# Interface mutations in an antibody Fv against human Thy-1

The target was human Thy-1 membrane glycoprotein: QKVTSLTACLVDQSLRLDCRHENTSSSPIQYEFSLTRETKKHVLFGTVGVPEHTYRSRTNFTSKYNMKVLYLSAFTSKDEGTYTCALHHSGHSPPISSQNVTVLRDKLVKC

The starting Fv, with its heavy (H:) and light (L:) chains each numbered sequentially, was: VH: QVQLVQSGAEVKKPGASVKVSCKASGYTFTDYLINWVRQAPRQGLEWMGMIDPEYGVARYAQKFKDRVTMTRDTSTSTVYMELSSLRSEDTAVYYCAREDPEGDKILGLGYWGQGTLVTVSS VL: DIVMTQTPLSLSVTPGQPASISCRSSESLLDYKGDNYLYWYLHKPGQPPQLLIYLASNRASGVPDRFSGSGSGTDFTLKISRVEAEDVGVYYCMQGRRIPYTFGGGTKVEIK

Predicted starting complex, target first:
């Protein structure tokens, strides 16, 4: 199992994150989206960590065959930073694969 | 002191909508999520959804997604839950509850409104 | 959705005797930091629910020390060391590990 890319774009007032990955295991894979800003990691969504309260209502998730999509609504400059999509064999082990994307408001393209 | 005060009981016919208010006081309204939980007669507690008052953005349990809307008014420190297309099964006491964070943890639903009885009858 | 199963459905207790309530989840509530996202509430007639225990084993403010929570992963227990008349009501466990939050079916505690 491998994350092949993580990309970000803006749709309306929401950040859209596209986490593309392989489907090489018959076992369920654990995943996590997070944001690192000012050296602190903030869990946004997933099956590994518990999302922080500031993101629990602001995130919406959709899964496709080879892609996990996360929307973060009400995106502002306070949400700038490095986003990570990570895959895990279990919620108690280190990630087996991850990809990052750095998001700056003035460099974000429309979806 | 933290308080959540809800609007009064309502009687509705099937097909109508109801909007329940929950006015917060004694804390910074926009710092805490508000959850909605209901209890039908002789039934257990059921989580309906949550709203972040800072952004006005909500998440709903799948069961209610197409019929529930949660909003807020920061000028009055009030959240609202509107449930449409009411059925007799929606007869319940509806509670708002503040979710208390500590860092990245959840300390639970520590402060509850008094409850609002909504009765749906023909 | 995580399914929460409580047992027993009801409990009739002689005052001063202990009571024990079990809650089981369909998925682990333990996160990688070692916290169990399991909560206990007491719902007395005519009152809103009251938080008793958070994160499996911590008493909420103002909750008497006769209440204790234990367990990890998928199996959790609430114990009342000496049941008093004021403890009558319906007890619920809730998981906060994943949205939607889900409750157990409840355990009614009565005095004999």
């Amino acid at each position: 199992q491998k994350v092949t890319s993580l990309t970000a774009c803006l749709v309306d007032q929401s950040l859209r994150l596209d986490c593309r990955h392989e489907n090489t295991s018959s076992s369920p894979i654990q995943y996590e989206f997070s944001l690192t800003r000012e050296t602190k990691k903030h869990v946004l969504f997933g099956t590994v960590g518990v999302p922080e309260h500031t993101y629990r209502s602001r995130t919406n998730f959709t899964s496709k065959y080879n892609m996990k999509v996360l929307y973060l609504s009400a995106f502002t400059s306070k949400d700038e930073g490095t986003y990570t999509c990570a895959l895990h064999h279990s919620g108690h082990s280190p990630p087996i694969s991850s990809q990052n994307v750095t998001v700056l408001r003035d460099k974000l393209v429309k979806c | 002191q933290v308080q959540l005060v809800q609007s009064g009981a309502e009687v509705k016919k099937p097909g109508a909508s109801v909007k329940v208010s929950c006015k917060a006081s004694g804390y910074t309204f926009t710092d805490y999520l508000i959850n909605w939980v209901r209890q039908a007669p002789r039934q257990g507690l059921e989580w309906m959804g949550m709203i972040d008052p800072e952004y006005g953005v909500a998440r709903y349990a799948q069961k209610f997604k197409d019929r529930v809307t949660m909003t807020r008014d920061t000028s009055t420190s009030t959240v609202y839950m509107e449930l449409s297309s009411l059925r007799s099964e929606d007869t319940a006491v509806y509670y708002c509850a503040r979710e208390d964070p500590e860092g990245d943890k959840i300390l639970g639903l520590g402060y509850w409104g008094q409850g609002t009885l909504v009765t749906v009858s023909s | 959705d995580i399914v929460m199963t409580q047992t027993p459905l009801s409990l009739s207790v002689t005052p001063g005797q202990p009571a024990s309530i079990s809650c089981r989840s369909s998925e682990s509530l333990l996160d990688y930091k070692g916290d169990n996202y399991l909560y206990w509430y007491l719902h007395k007639p005519g009152q809103p629910p009251q938080l008793l225990i958070y994160l499996a084993s911590n008493r909420a403010s103002g909750v008497p020390d006769r209440f204790s929570g234990s367990g990890s992963g998928t199996d959790f227990t609430l114990k009342i060391s000496r049941v008093e008349a004021e403890d009558v009501g319906v007890y619920y466990c809730m998981q906060g590990r994943r949205i939607p939050y889900t409750f157990g079916g409840g355990t009614k505690v009565e005095i004999k």

All structures and effects on binding described here were predicted by computation, and none was measured.

## The light-chain loops and their heavy-chain neighbours

The first step placed phenylalanine in place of L:Tyr37 and aspartate in place of L:Tyr101, and predicted binding was greatly reduced. L:Tyr37 had rested against target Val50, while L:Tyr101 had grazed target Arg56. The mutant could not be positioned reliably on the target, so it was unclear whether the lost hydroxyl or the exchange of a ring for a charge mattered more. The starting design remained the baseline.

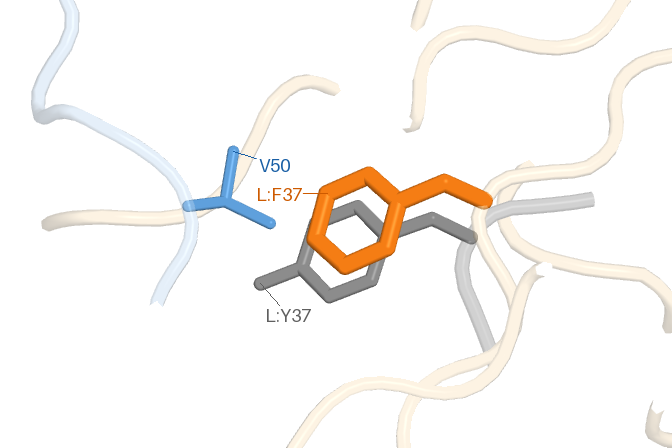
Phenylalanine in place of L:Tyr37 near target Val50, with the old side chain gray, the new one orange and the target blue. Only one of the repeated predictions is pictured each time, with dashes for its possible hydrogen bonds; the text follows the consensus of the predictions, so the two can differ.

The second step combined leucine in place of H:Tyr55, lysine in place of L:Arg98 and threonine in place of L:Ile99. It was predicted to destabilize the complex severely. In the baseline, H:Tyr55 lay against target Arg58 and Ala74, L:Arg98 hydrogen-bonded to the backbone of target Thr47, and L:Ile99 leaned on target Arg56. Smaller side chains may have weakened these contacts, but no dependable structure emerged to show it.

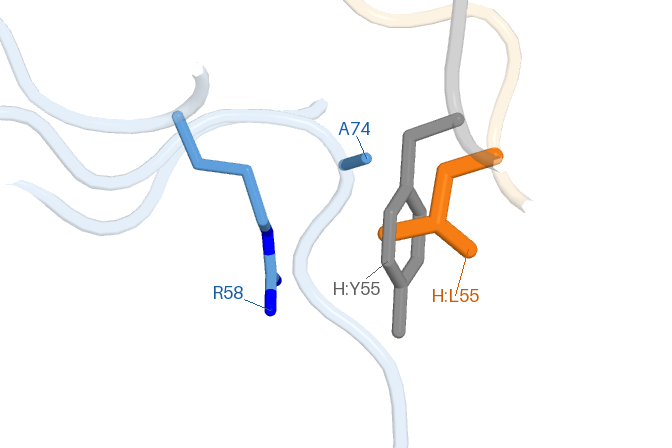
Leucine in place of H:Tyr55, with target Arg58 and Ala74.

With lysine in place of both H:Gly110 and L:Arg98, and valine in place of L:Ile99, the third step gave lower predicted affinity. H:Gly110 had made no lasting target contact, whereas the light-chain pair had engaged target Thr47 and Arg56. The binding geometry was again uncertain, and no single mutation could be blamed.

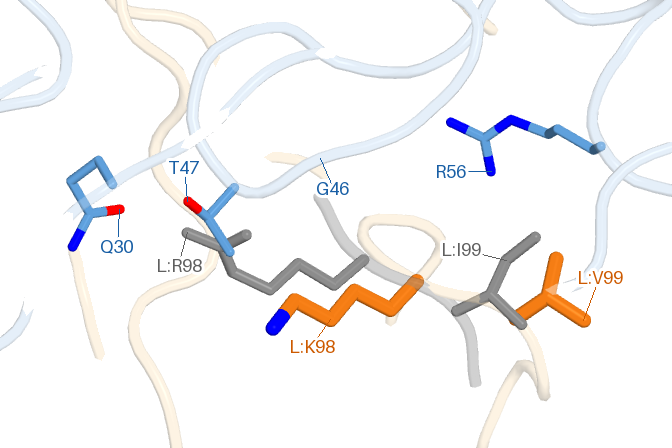
Lysine in place of L:Arg98 and valine in place of L:Ile99, with target Gln30, Gly46, Thr47 and Arg56.

## Around the target loop from His53 to Arg58

The fourth step introduced histidine in place of H:Asp52 and tyrosine in place of H:Pro101. Predicted binding was greatly improved, and this design became the baseline. The aspartate had only brushed target Thr54, Ser57 and Arg58, but the histidine settled against Thr54. The tyrosine preserved the proline's contact with target His53 and added a hydrogen bond to it. Elsewhere, H:Leu33 reached target Arg56 and H:Val57 reached target Ser73, although H:Asp104 came close to the like charge of target Glu52. Larger, polar aromatic side chains plausibly fitted this loop more closely, but their contributions were not separated.

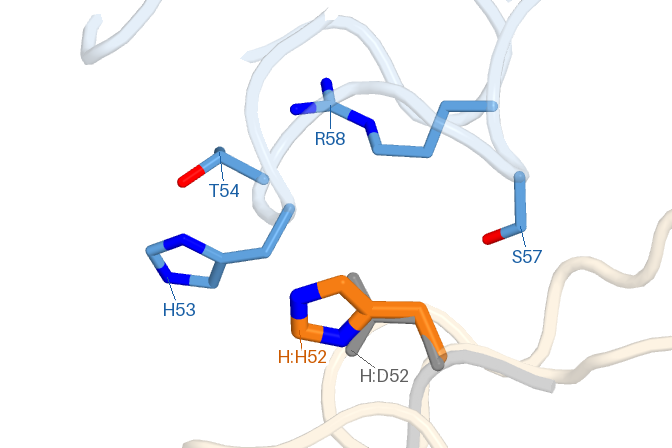
Histidine in place of H:Asp52, with target His53, Thr54, Ser57 and Arg58.

Serine in place of H:Arg59, threonine in place of L:Gly96 and leucine in place of L:Arg98 made up the fifth step, which was predicted to diminish binding sharply. The serine kept a hydrogen bond to the backbone of target Arg56 but no longer lay against Ser57. Leucine, whose side chain cannot donate a hydrogen bond, lost contact with target Thr47. A new bond from the backbone of L:Thr96 to target Arg56 apparently did not compensate.

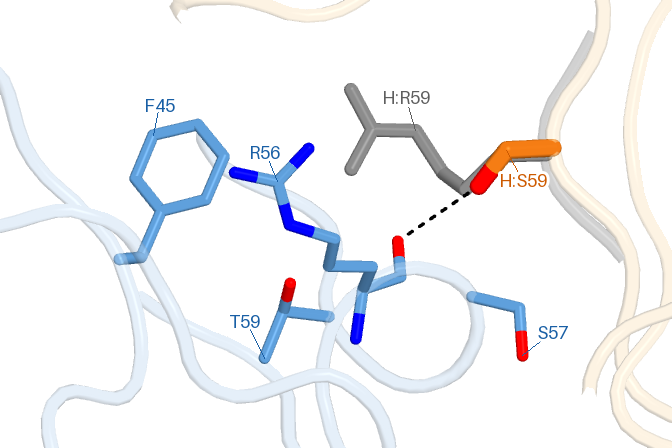
Serine in place of H:Arg59, with target Phe45, Arg56, Ser57 and Thr59.

In the sixth step, glutamate in place of H:Met50 and leucine in place of H:Tyr101 left predicted affinity far lower. The methionine had covered target Arg56 and Ser57, and the tyrosine had hydrogen-bonded to target His53. No trustworthy arrangement was found for the mutant. Glutamate can pair with arginine, but target Arg56 already had a partner in H:Glu99, so another acid may have been costly to bury.

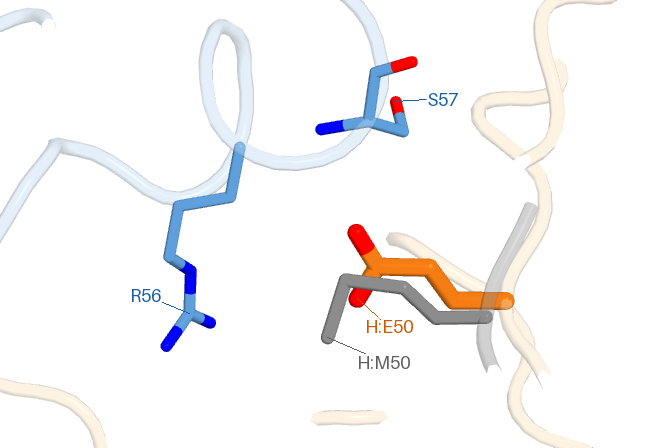
Glutamate in place of H:Met50, with target Arg56 and Ser57.

The seventh step put aspartate in place of both H:Gly56 and H:Gly103, and predicted binding was reduced. H:Gly103 had skimmed target His53, but neither aspartate engaged the target consistently. H:Asp104 parted from target Glu52 and L:Arg98 lost its bond to target Thr47, while hydrogen bonds appeared to target His53 and Thr54. These mixed shifts did not clearly explain the result.

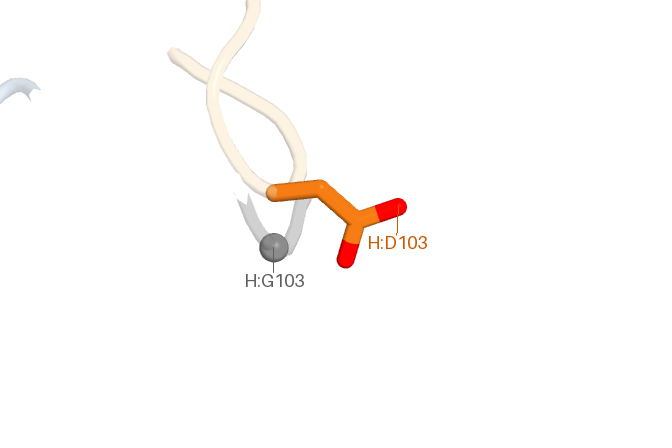
Aspartate in place of H:Gly103, with no target residue near enough to draw.

The eighth step, glutamine in place of both H:Tyr55 and H:Arg59 with arginine in place of H:Tyr101, was predicted to destabilize the complex strongly. H:Gln55 gave up target Arg58 and scarcely reached Ala74. H:Gln59 stayed against target Ser57 but bonded to the backbone of Thr59 rather than Arg56. H:Arg101 still touched target His53, without the tyrosine's hydrogen bond, and L:Tyr101 lost a bond to target Arg56. Flexible polar side chains seemed poor substitutes for the rings, despite new bonds elsewhere.

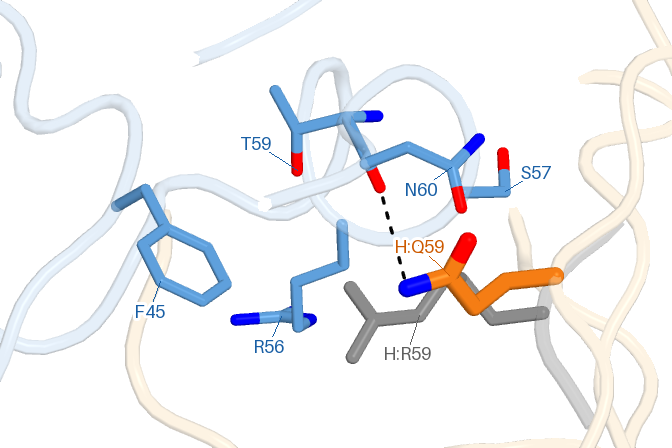
Glutamine in place of H:Arg59, with target Phe45, Arg56, Ser57, Thr59 and Asn60.

The ninth step brought leucine in place of H:His52, aspartate in place of H:Gly103 and lysine in place of L:Arg98. Predicted affinity was slightly lower. Leucine met target Thr54 as histidine had, suggesting that bulk supplied much of what this position needed. The aspartate found no stable partner, and the lysine kept only a glancing contact with target Thr47.

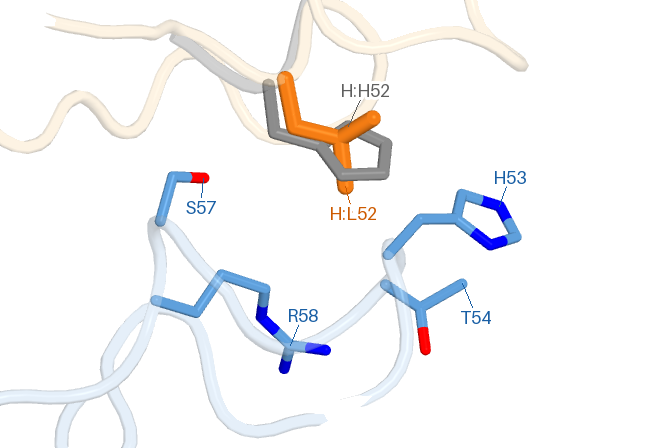
Leucine in place of H:His52, with target His53, Thr54, Ser57 and Arg58.

Aspartate in place of H:Leu33, asparagine in place of L:Asp35 and lysine in place of L:Arg98 followed in the tenth step, and predicted binding was greatly reduced. The leucine had sat against target His53 and Arg56, whereas the aspartate only grazed His53 and Ser57. H:Met50 also lost target Arg56, the lysine left target Thr47, and light-chain position 35 stayed out of contact. A charge at a site of nonpolar packing was a plausible cause, though it was not tested alone.

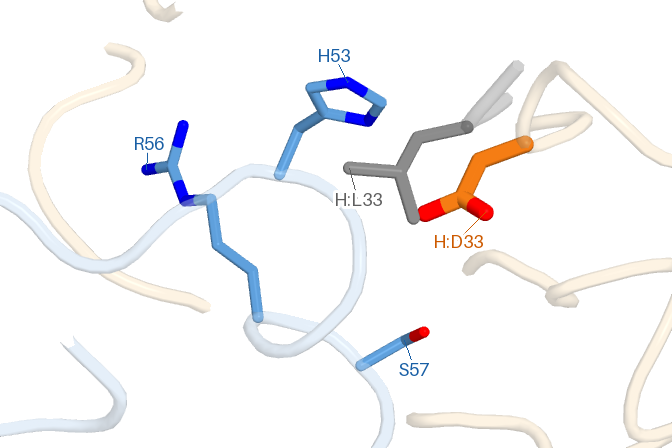
Aspartate in place of H:Leu33, with target His53, Arg56 and Ser57.

## CDR-L3 and the target stretch from Thr47 to Thr54

The eleventh step used threonine in place of H:Asp104 and lysine in place of both H:Gly110 and L:Arg98. Predicted binding was essentially unchanged, and the baseline from the fourth step was retained. Threonine stayed against target Glu52 without the charge repulsion, while neither lysine held a target contact. L:Tyr32 gained contacts with target Gly91 and His92, and the backbone of L:Gly96 bonded to target Arg56. These gains may have offset the lost bond to target Thr47, or that bond may have mattered little.

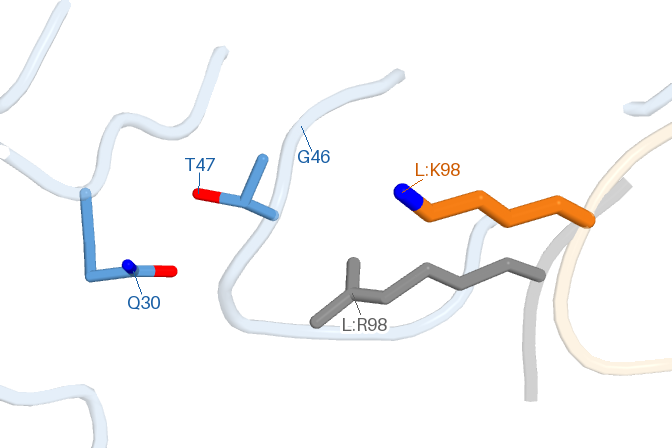
Lysine in place of L:Arg98, with target Gln30, Gly46 and Thr47.

Asparagine in place of H:His52 and leucine in place of L:Arg97, the twelfth step, were predicted to diminish binding greatly. The arginine had bonded to the backbone of target Val48 and lain along Val50, and the histidine had touched target Thr54. Leucine could not supply that bond and asparagine offered less bulk, but without a reliable model of the complex both explanations remained tentative.

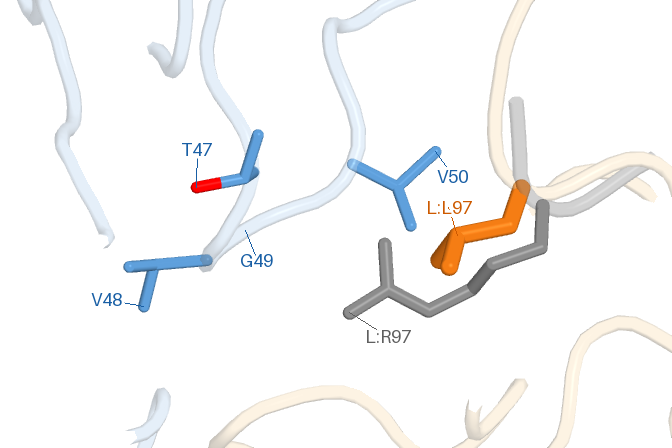
Leucine in place of L:Arg97, with target Thr47, Val48, Gly49 and Val50.

## CDR-H2 and the rim of the interface

The thirteenth step combined lysine in place of H:Asp31, alanine in place of H:Val57 and aspartate in place of H:Gly103. Predicted affinity was higher, and all three mutations entered the baseline. Alanine kept the backbone hydrogen bond to target Ser57 and the contact with Arg58, but not that with Ser73. The lysine, like its predecessor, only brushed target His53, and the new aspartate had no persistent partner. H:Leu33 gained a backbone bond to target His53, and H:Glu99 moved against the same residue. The smaller alanine may have let the loops settle differently, although this was not isolated.

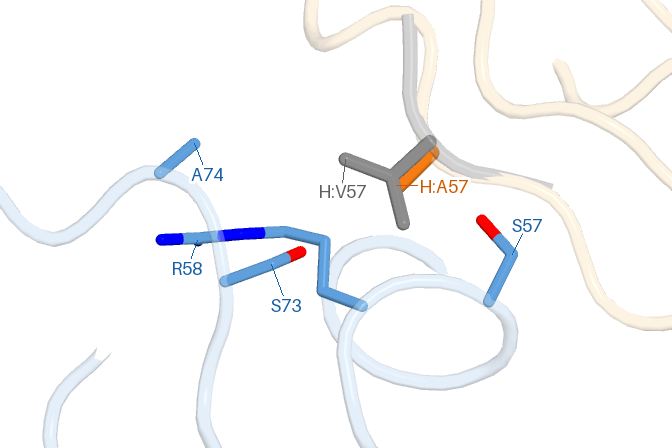
Alanine in place of H:Val57, with target Ser57, Arg58, Ser73 and Ala74.

In the fourteenth step, aspartate in place of both H:Gly56 and H:Glu102, with asparagine in place of L:Asp35, was predicted to boost binding slightly. This became the baseline. None of these positions steadily touched the target before or after, so the contacts did not explain the gain.

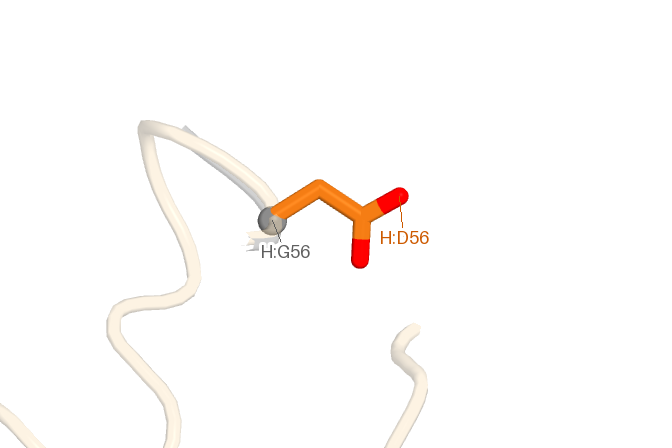
Aspartate in place of H:Gly56, with no target residue close enough to show.

The fifteenth step put glycine in place of H:Asp56 and valine in place of both H:Ala57 and L:Ile99. Predicted affinity was far lower, and the baseline stood. H:Gly56 remained out of contact and H:Val57 regained target Ser73, but L:Val99 hardly reached target Arg56. That arginine also lost its salt bridge with H:Glu99, its contact with H:Leu33 and its backbone bond with H:Arg59. New interactions, including a salt bridge from H:Glu54 to target Lys78, did not appear to compensate. Both heavy-chain mutations restored residues that had earlier been compatible with the Arg56 contacts, which pointed to the shortened L:Ile99 without proving it responsible.

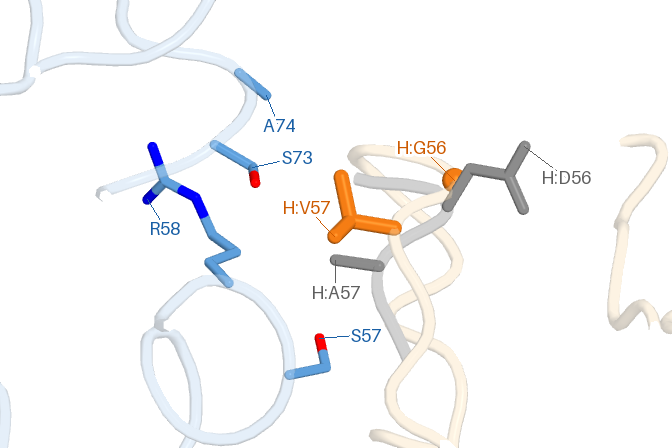
Valine in place of H:Ala57 and glycine in place of H:Asp56, with target Ser57, Arg58, Ser73 and Ala74.

## The interface as a whole

The best design carried the mutations of the fourth, thirteenth and fourteenth steps: VH: QVQLVQSGAEVKKPGASVKVSCKASGYTFTKYLINWVRQAPRQGLEWMGMIHPEYDAARYAQKFKDRVTMTRDTSTSTVYMELSSLRSEDTAVYYCAREDYDDDKILGLGYWGQGTLVTVSS VL: DIVMTQTPLSLSVTPGQPASISCRSSESLLDYKGNNYLYWYLHKPGQPPQLLIYLASNRASGVPDRFSGSGSGTDFTLKISRVEAEDVGVYYCMQGRRIPYTFGGGTKVEIK

Its predicted binding was greatly improved over the start, and its interface was modelled with confidence. In this model H:Asp103 formed a salt bridge with target Lys40, not seen when the mutation was introduced, while H:Tyr101 lay against target His53 without the earlier hydrogen bond.

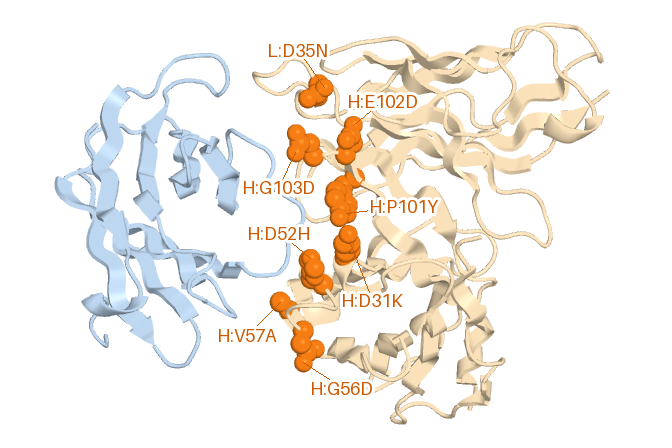
The whole final complex, with the target pale blue, the binder pale orange and side chains that differ from the start as orange spheres.

The predictions favored a binder that surrounded target Arg56, with an acid at H:Glu99, nonpolar side chains at H:Leu33, H:Met50, H:Ile106 and L:Ile99, and a long hydrogen-bond donor at H:Arg59. They also favored bulky side chains at H:His52 and H:Tyr101 against target Thr54 and His53, and an aromatic H:Tyr55 with a small H:Ala57 beside target Arg58. On the light chain, L:Tyr32 and L:Tyr37 covered target Val48 to Val50, while L:Arg97 and L:Arg98 bonded to the target backbone, although the latter was replaceable in one combination.

Because mutations always came in groups, the changes to avoid could only be inferred. The predictions disfavored designs that put acids at the nonpolar positions around target Arg56, shortened L:Ile99 or H:Arg59, replaced the contacting tyrosines, or removed the hydrogen-bond donor at L:Arg97.